An arginine stood out in the binding site of this target, a GNAT family acetyltransferase from Cytobacillus. It offered a charged tip for a salt bridge and a long hydrocarbon stem for packing, at a site that also included an exposed strand edge and several nonpolar patches.

Target sequence: MEEIGQAIIYQETYIVIKDKVTVAAFTLLSKQSEWDKHIWGSDISSRSLYIHRLAIIPTYMKKGIGRSILTWIQDNEIDKEYLKLDCVSDNIKLNNFYKYNDFELVGVTDGHSKYQKSIKKN

Starting minibinder, 71 residues: MSKFEISPGAKSEEEIKIGKRTYVLLRYRDKFLKKNEYLLFLLEGNDAYFIAVSYDFNEIKKVIEKLRKEN

Predicted structure:
């Protein structure tokens, strides 16, 4: 086992750098924000990691940055069992992006599609 | 994941409301250049859209002023 996974720090906004240029940002929450409680209902289990505010520079949208971010999160999360997020239901590209990355659409609340994915552990 | 670096540690966040839209200004410390970098995003619920990035805060202020004039 040559590579050691990095534990995810919760309630942090991450910056993604490629070729010395910032290309993306995202926020990871280990507890529901007030928005998450509105969209998902209260979750007392604390088994989910919530992805917030994932933004990618447009010229990098079709170059696998989004998938690499999702893969990094899944590879480095050691405690949480699910990834959860939501996006505007009318945003075709975002909805397809999450579907293509094996997220399950579990409902629509307040015009937002809710997605979850089980985090597989080694 | 060897092609890019993912780093925690945004130093501050500020919400900026212009018209009916909400933006977020992030400040991040670039450890390699030893400079603050500023990122401006448009928020739409939990969705975020990249507007500008710069190491020069004055450039970010110009973008914000332009957005205010256009809205």
């Amino acid at each position: 086992m040559e590579e050691i996974g990095q534990a995810i720090i919760y309630q942090e906004t991450y910056i993604v750098i490629k070729d010395k240029v910032t290309v993306a940002a995202f926020t990871l929450l280990s507890k529901q924000s007030e928005w998450d409680k509105h969209i998902w209902g209260s979750d007392i289990s604390s088994r989910s990691l919530y992805i917030h505010r994932l933004a990618i520079i447009p010229t990098y949208m079709k170059k696998g940055i989004g998938r690499s971010i999702l893969t990094w999160i899944q590879d480095n999360e050691i405690d949480k069992e699910y990834l959860k997020l939501d996006c505007v239901s009318d945003n075709i590209k975002l909805n397809n992006f999450y579907k293509y990355n094996d997220f399950e659409l579990v409902g629509v609340t307040d015009g937002h599609s809710k997605y979850q994915k089980s985090i597989k552990k080694n | 994941m060897s092609k890019f670096e993912i780093s925690p540690g945004a130093k501050s966040e500020e919400e900026i409301k212009i018209g009916k839209r909400t933006y977020v200004l992030l400040r991040y410390r670039d450890k390699f250049l030893k400079k603050n970098e500023y990122l401006l995003f448009l928020l739409e619920g939990n969705d975020a859209y990249f507007i500008a990035v710069s190491y020069d805060f004055n450039e970010i202020k110009k973008v914000i002023e332009k957005l205010r004039k256009e809205n």

None of these binders was made or assayed, and all structures and outcomes were computed.

At the start, that arginine, target Arg53, paired with binder Glu13 and lay against binder Leu43 and Ala48. Binder residues 5, 7 and 9 formed backbone hydrogen bonds with the target strand running from Thr13 to Ile17, while binder residues 46 to 50 met the regions around target Asp86 and Ile57. Each step applied a pair of changes to the parent sequence, meaning the best binder so far.

Carrying p.Pro8Lys and p.Phe50Leu, the binder in step 1 was predicted to bind far worse than the parent sequence. Binder Pro8 had rested on target Tyr14, and binder Phe50 on target Ile56 and Ile57. The variant could not be placed reliably, so its contacts were unknown. Replacing either ring may have cost nonpolar packing.

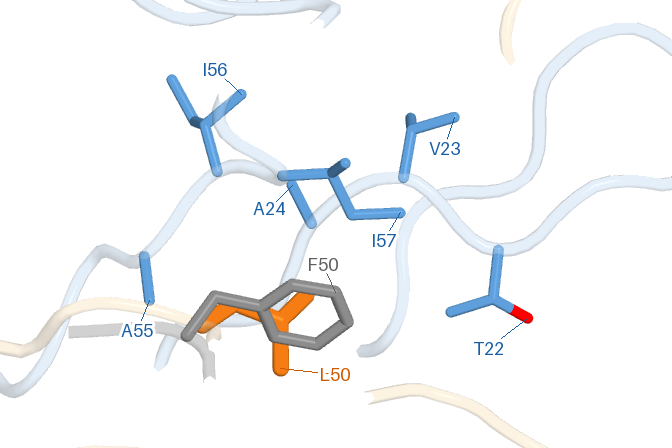
The p.Phe50Leu change, with the old side chain gray, the new one orange and target residues blue, including Ala55, Ile56 and Ile57. In every panel, a dashed line is a polar contact in that particular model; only those that persist from model to model count as bonds in the text.

By the model's reckoning, the p.Ile6Asp and p.Ala48Leu variant of step 2 was a much weaker binder, with no dependable bound structure. Binder Ile6 had nestled among target Tyr14, Val16, Phe26 and Trp72, where a carboxylate would probably shed water without finding a charged partner. Leucine at binder position 48 may also have crowded target Arg53.

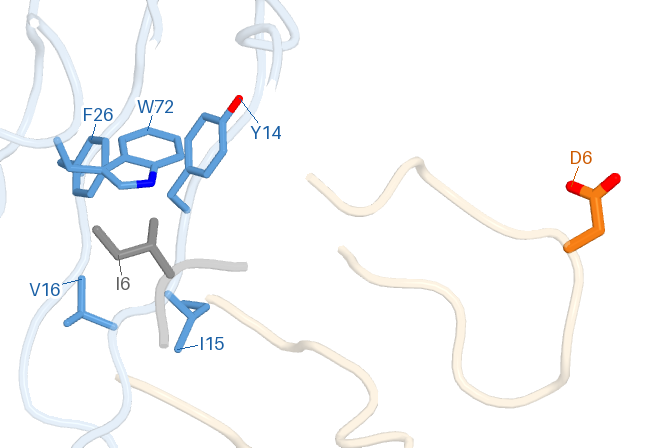
The p.Ile6Asp change, overlaid on the earlier pose, among target Tyr14, Val16, Phe26 and Trp72.

In step 3, the p.Phe4Arg and p.Glu37Arg variant performed far worse against the target in the calculation. Binder Phe4 had touched target Val16, Lys18 and Ser68, and binder Glu37 had hydrogen-bonded to target Thr22. No convincing complex emerged, leaving repulsion between the new Arg4 and target Lys18 as only one possible cause.

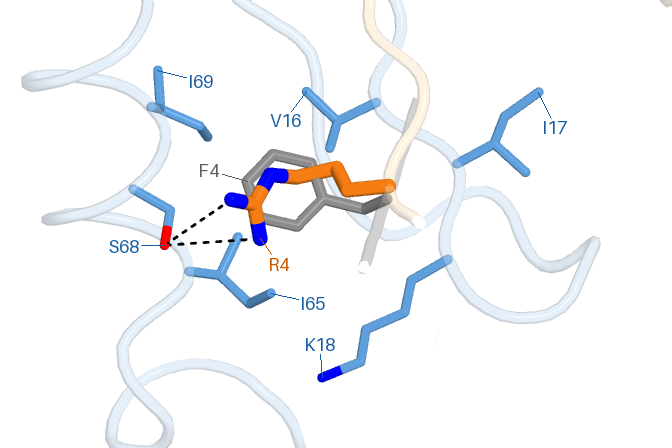
The p.Phe4Arg change beside target Val16, Lys18 and Ser68.

Together, p.Phe41Tyr and p.Asp47Gln compromised predicted affinity in step 4. Binder Phe41 had covered target Ala25 and Ala55, whereas tyrosine merely grazed target Arg53, suggesting that its hydroxyl suited this nonpolar patch poorly. Binder Gln47 kept the aspartate's contact with target Leu94 but left Cys87, and its hydrogen bond moved from the backbone of target Val88 to that of Asp86.

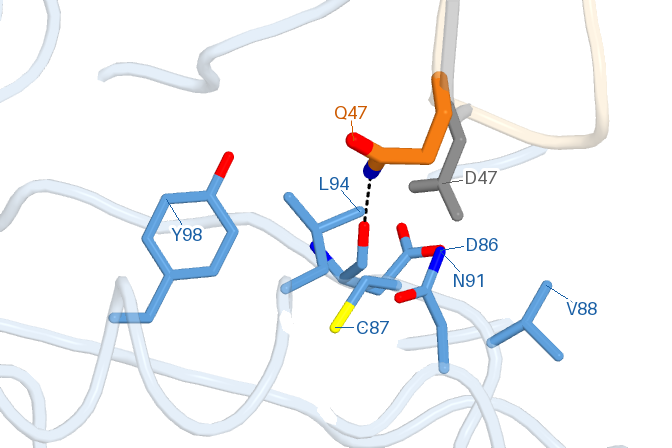
The p.Asp47Gln change near target Asp86, Cys87, Val88 and Leu94.

Introduced in step 5, p.Glu5Pro and p.Pro8Asp produced a large loss in modelled binding and left the binder's placement uncertain. Binder Glu5 had paired through its backbone with target Ile17. Proline lacks an amide hydrogen and restricts the backbone, so it plausibly disturbed that pairing. Aspartate also offered less nonpolar surface to target Tyr14 than binder Pro8 had.

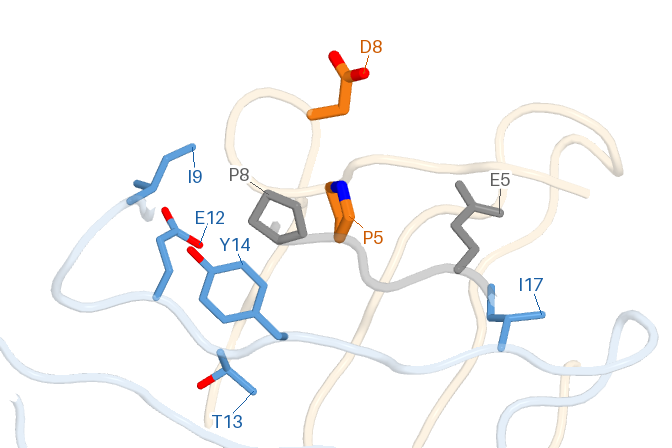
The p.Glu5Pro and p.Pro8Asp changes, overlaid on the earlier pose, with target Tyr14 and Ile17.

With p.Lys3His and p.Phe4Thr, the binder of step 6 was expected to bind better, and it became the parent sequence. Binder Lys3 had only brushed target Lys18, but histidine lay against it and formed a hydrogen bond, perhaps also easing repulsion between like charges. Binder Ile6 gained contact with target Ile69. Binder Thr4 made only faint contacts, so histidine seemed the likelier contributor, although the pair was never separated.

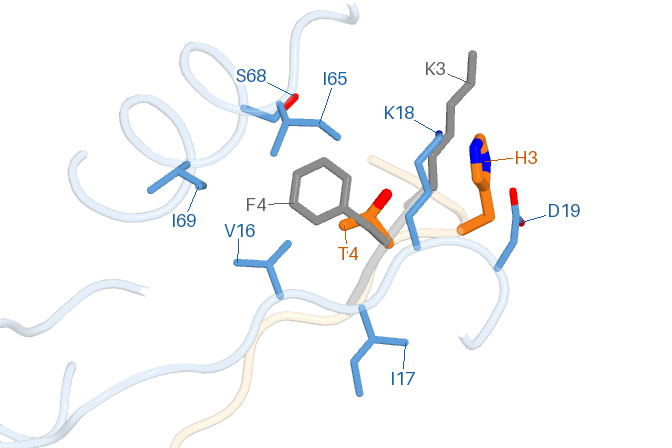
The p.Lys3His and p.Phe4Thr changes near target Val16, Ile17 and Lys18.

In step 7, the model rated the p.Asp47Glu and p.Phe50Ile variant a weaker binder than this new parent sequence. Binder Glu47 kept the hydrogen bond to target Val88's backbone and added packing against Val88 and Leu94. Binder Ile50, however, lost target Ala24, which Phe50 reached in the parent. The shorter, branched side chain may have fitted less well, or the longer acid may have been strained.

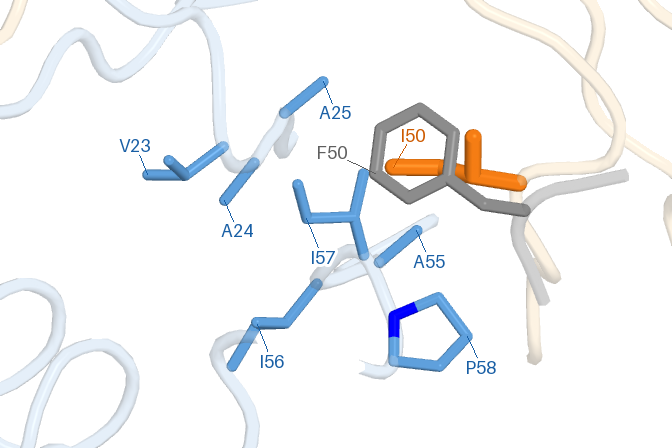
The p.Phe50Ile change facing target Ala24, Ala55, Ile56 and Ile57.

The p.Glu5Leu and p.Phe50Tyr variant of step 8 fared far worse in predicted binding and yielded no trustworthy pose. Tyrosine would have brought a hydroxyl to the nonpolar patch around target Ala24 and Ile57. Leucine could in principle preserve backbone pairing at binder position 5, but it removed a charge, and either change could have been responsible.

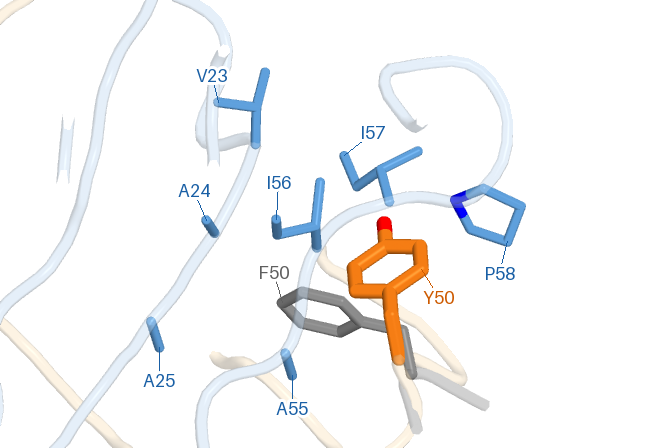
The p.Phe50Tyr change beside target Ala24, Ala55 and Ile57.

In step 9, p.Glu13Asp and p.Phe50Leu severely compromised computed affinity. Binder Asp13, one methylene shorter than glutamate, lost the salt bridge to target Arg53. Binder Leu50 retained target Ile57 but gave up Ala24, Ala55 and Ile56. New links from binder Glu15 to target Arg53 and from binder Ser2 to target Lys18 apparently could not compensate.

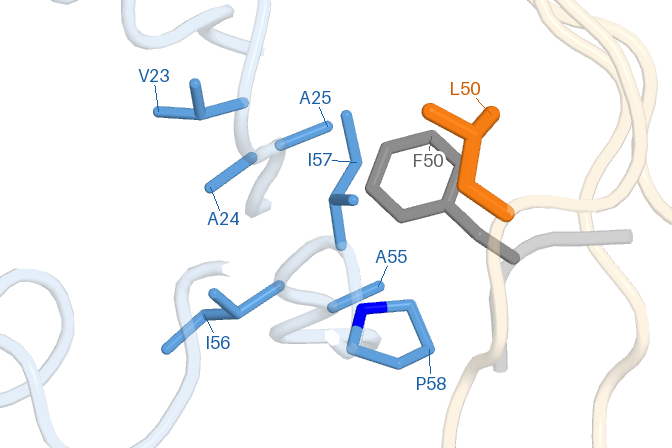
The p.Phe50Leu change with target Ala24, Ala55, Ile56 and Ile57.

Placed in the parent sequence at step 10, p.Tyr28Ile and p.Glu44Pro produced a loss in predicted binding. Binder Ile28 touched target Ile15 and Thr22 but lacked the tyrosine's contact with Ile17 and hydrogen bond to Thr22. Binder Glu44 had scarcely reached target His112, so any harm from proline more likely came from distorting the binder's strand. Binder Phe50 also lost target Ala24.

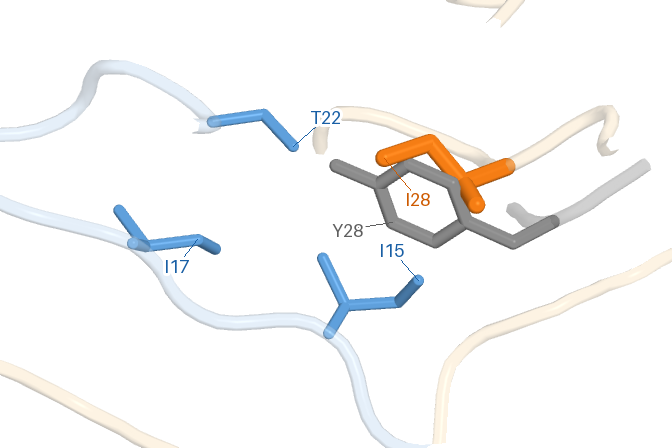
The p.Tyr28Ile change near target Ile15, Ile17 and Thr22.

Bearing p.Glu13Asn and p.Tyr28Phe, the step 11 binder was modelled to bind worse than the parent sequence. Neutral binder Asn13 only skimmed target Arg53, and binder Glu15 again took over the salt bridge. Binder Phe28 stayed on target Ile15 but lost Ile17 and, lacking a hydroxyl, the bond to Thr22. Either lost polar interaction could have mattered.

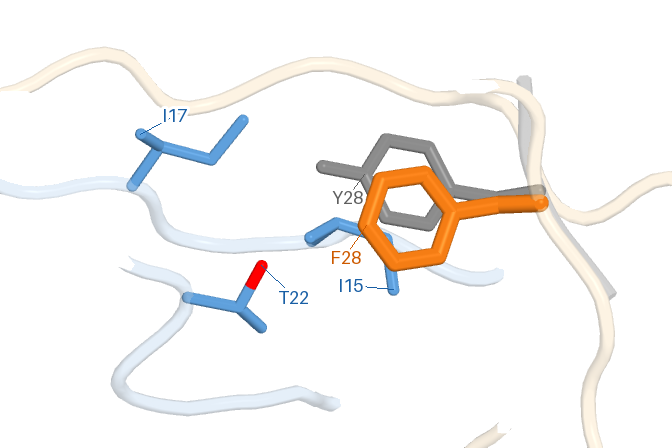
The p.Tyr28Phe change facing target Ile15, Ile17 and Thr22.

By the model's estimate, the p.Thr4Phe and p.Asn46Ser variant of step 12 was a stronger binder, and both changes were carried forward. The restored binder Phe4 lay against target Lys18, Ile65 and Ser68. Binder Asn46 had hydrogen-bonded to target His52, Asp86 and the backbones of Ile51 and Arg53. The smaller serine kept target Asp86 and bonded to Trp35 and His112 instead. Next door, binder Asp47 gained packing with target Val88 and a hydrogen bond to Asn91. Added nonpolar burial and a better seated loop may both have helped.

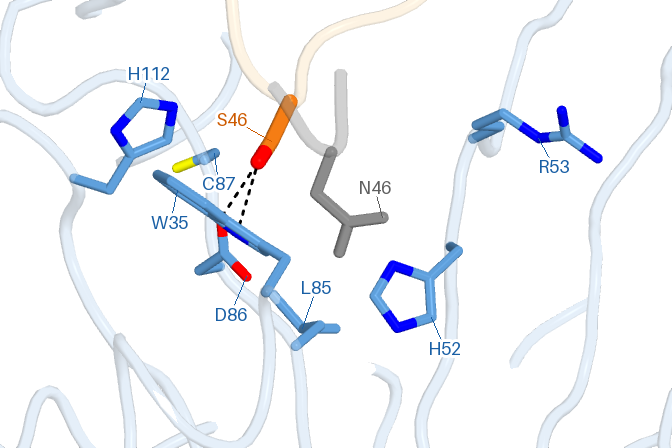
The p.Asn46Ser change among target Trp35, His52, Asp86 and His112.

At step 13, the p.Glu13Trp and p.Leu39Ala variant performed far worse in the prediction than the updated parent sequence. Tryptophan reduced the salt bridge with target Arg53 to a glancing contact, and binder Glu15 once more stepped in without rescuing the design. Binder Leu39 had made only marginal target contacts, which alanine lost, and shortening it may also have loosened the binder's own fold.

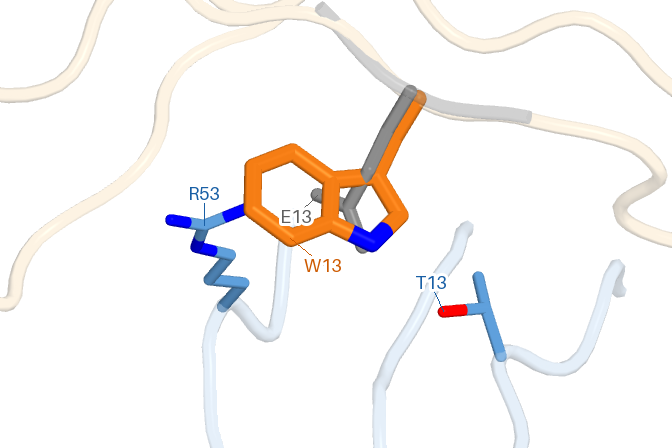
The p.Glu13Trp change beside target Thr13 and Arg53.

The p.Pro8Lys and p.Leu39Tyr changes of step 14 lowered predicted affinity. Binder Pro8 had contacted target Ile9, Glu12 and Tyr14, of which lysine kept only Tyr14, and neighbouring binder Gly9 lost its backbone hydrogen bond to target Glu12. Proline's rigidity may have held this stretch in place. Binder Tyr39 gained packing against target Ile15 and Thr22 and a hydrogen bond to the latter, seemingly not enough in return.

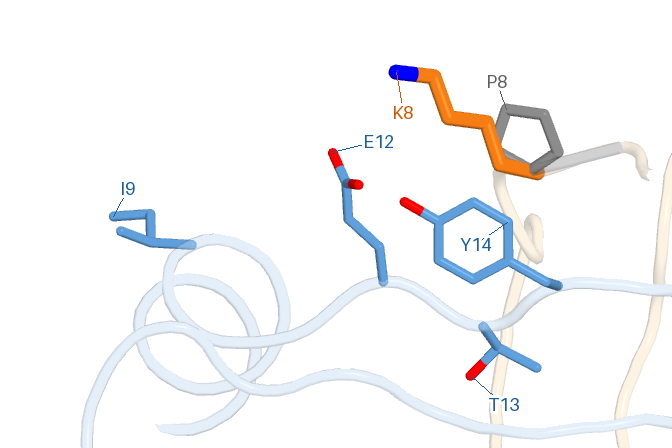
The p.Pro8Lys change near target Ile9, Glu12 and Tyr14.

Introduced at step 15, p.Glu37Phe and p.Asp47Asn brought a large drop in computed binding. Binder Phe37 traded a hydrogen bond to target Thr22 for packing against Ile15 and Thr22. Binder Asn47 abandoned target Cys87, Val88 and Asn91, bonding instead to Tyr98 and the Asp86 backbone, while binder Ser46 lost its bond to target Trp35 and its backbone bond to His112. An amide can donate hydrogen bonds where a carboxylate only accepts them, which may have rearranged this segment.

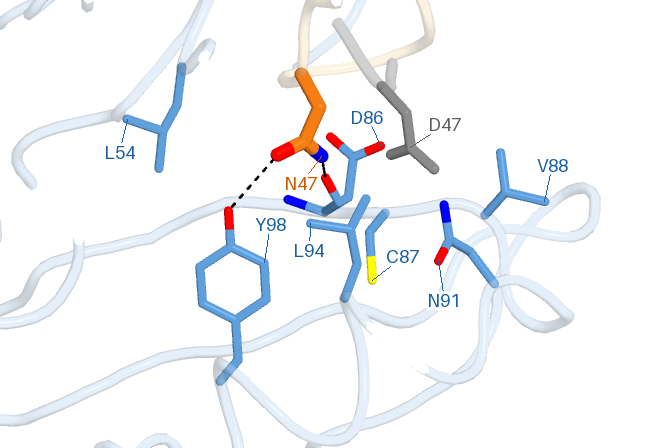
The p.Asp47Asn change among target Asp86, Val88, Asn91 and Tyr98.

Carrying p.Tyr28Phe and p.Phe50Met, the binder of step 16 was predicted to bind better than the parent sequence, and both changes were kept. In this parent, binder Tyr28 contacted only target Ile15, so phenylalanine preserved that packing with no hydrogen bond to forfeit, unlike in step 11. Binder Met50 released target Ile56 but held Ala24, Ala55 and Ile57, perhaps because its flexible, unbranched chain could follow the surface. Binder Glu37 also gained packing against target Thr22. The contacts did not clearly explain the gain.

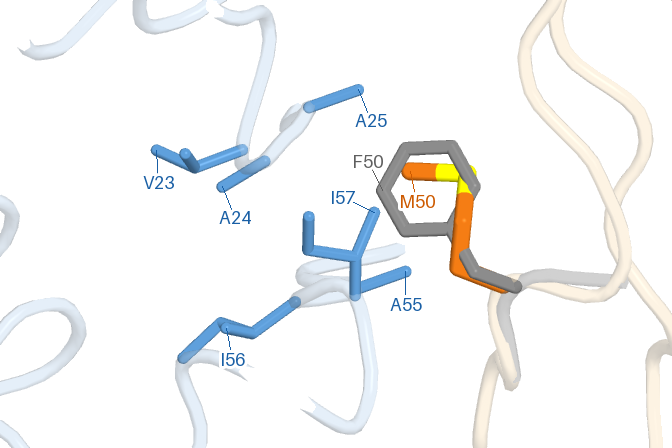
The p.Phe50Met change facing target Ala24, Ala55 and Ile57.

That variant was the best overall, with predicted binding far better than the starting design's. Its net changes were p.Lys3His, p.Tyr28Phe, p.Asn46Ser and p.Phe50Met.

Final sequence: MSHFEISPGAKSEEEIKIGKRTYVLLRFRDKFLKKNEYLLFLLEGSDAYMIAVSYDFNEIKKVIEKLRKEN

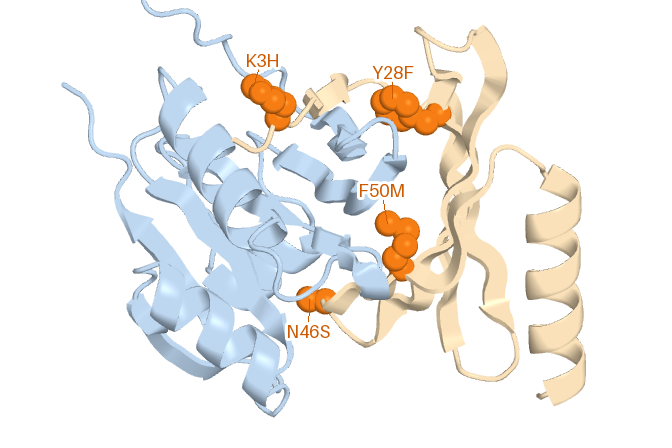
The final complex, with the target pale blue, the binder pale orange and side chains that differ from the start as orange spheres.

Because changes came in pairs, preferences at single positions remained inferences. The predictions favored a binder strand paired with target residues 13 to 17, with nonpolar binder Ile6 in the aromatic pocket and Pro8 against target Tyr14. Near target Lys18, they favored histidine at binder position 3 and phenylalanine at 4, although threonine was tolerated there.

The preferred polar contacts came from a full-length glutamate at binder position 13 for target Arg53, a small hydroxyl at 46 for target Trp35 and Asp86, aspartate at 47 for target Val88 and Asn91, and glutamate at 37 for target Thr22. The preferred packing came from an aromatic ring at binder position 28 on target Ile15, phenylalanine at 41 over target Ala25 and Ala55, and methionine or phenylalanine at 50 spanning target Ala24 and Ile57. Within the binder, the predictions argued against proline at 5 or 44, charges at 4, 6 or 8, replacing the acids at 13, 37 or 47, even with close relatives, and branched aliphatic or hydroxyl-bearing side chains at 50.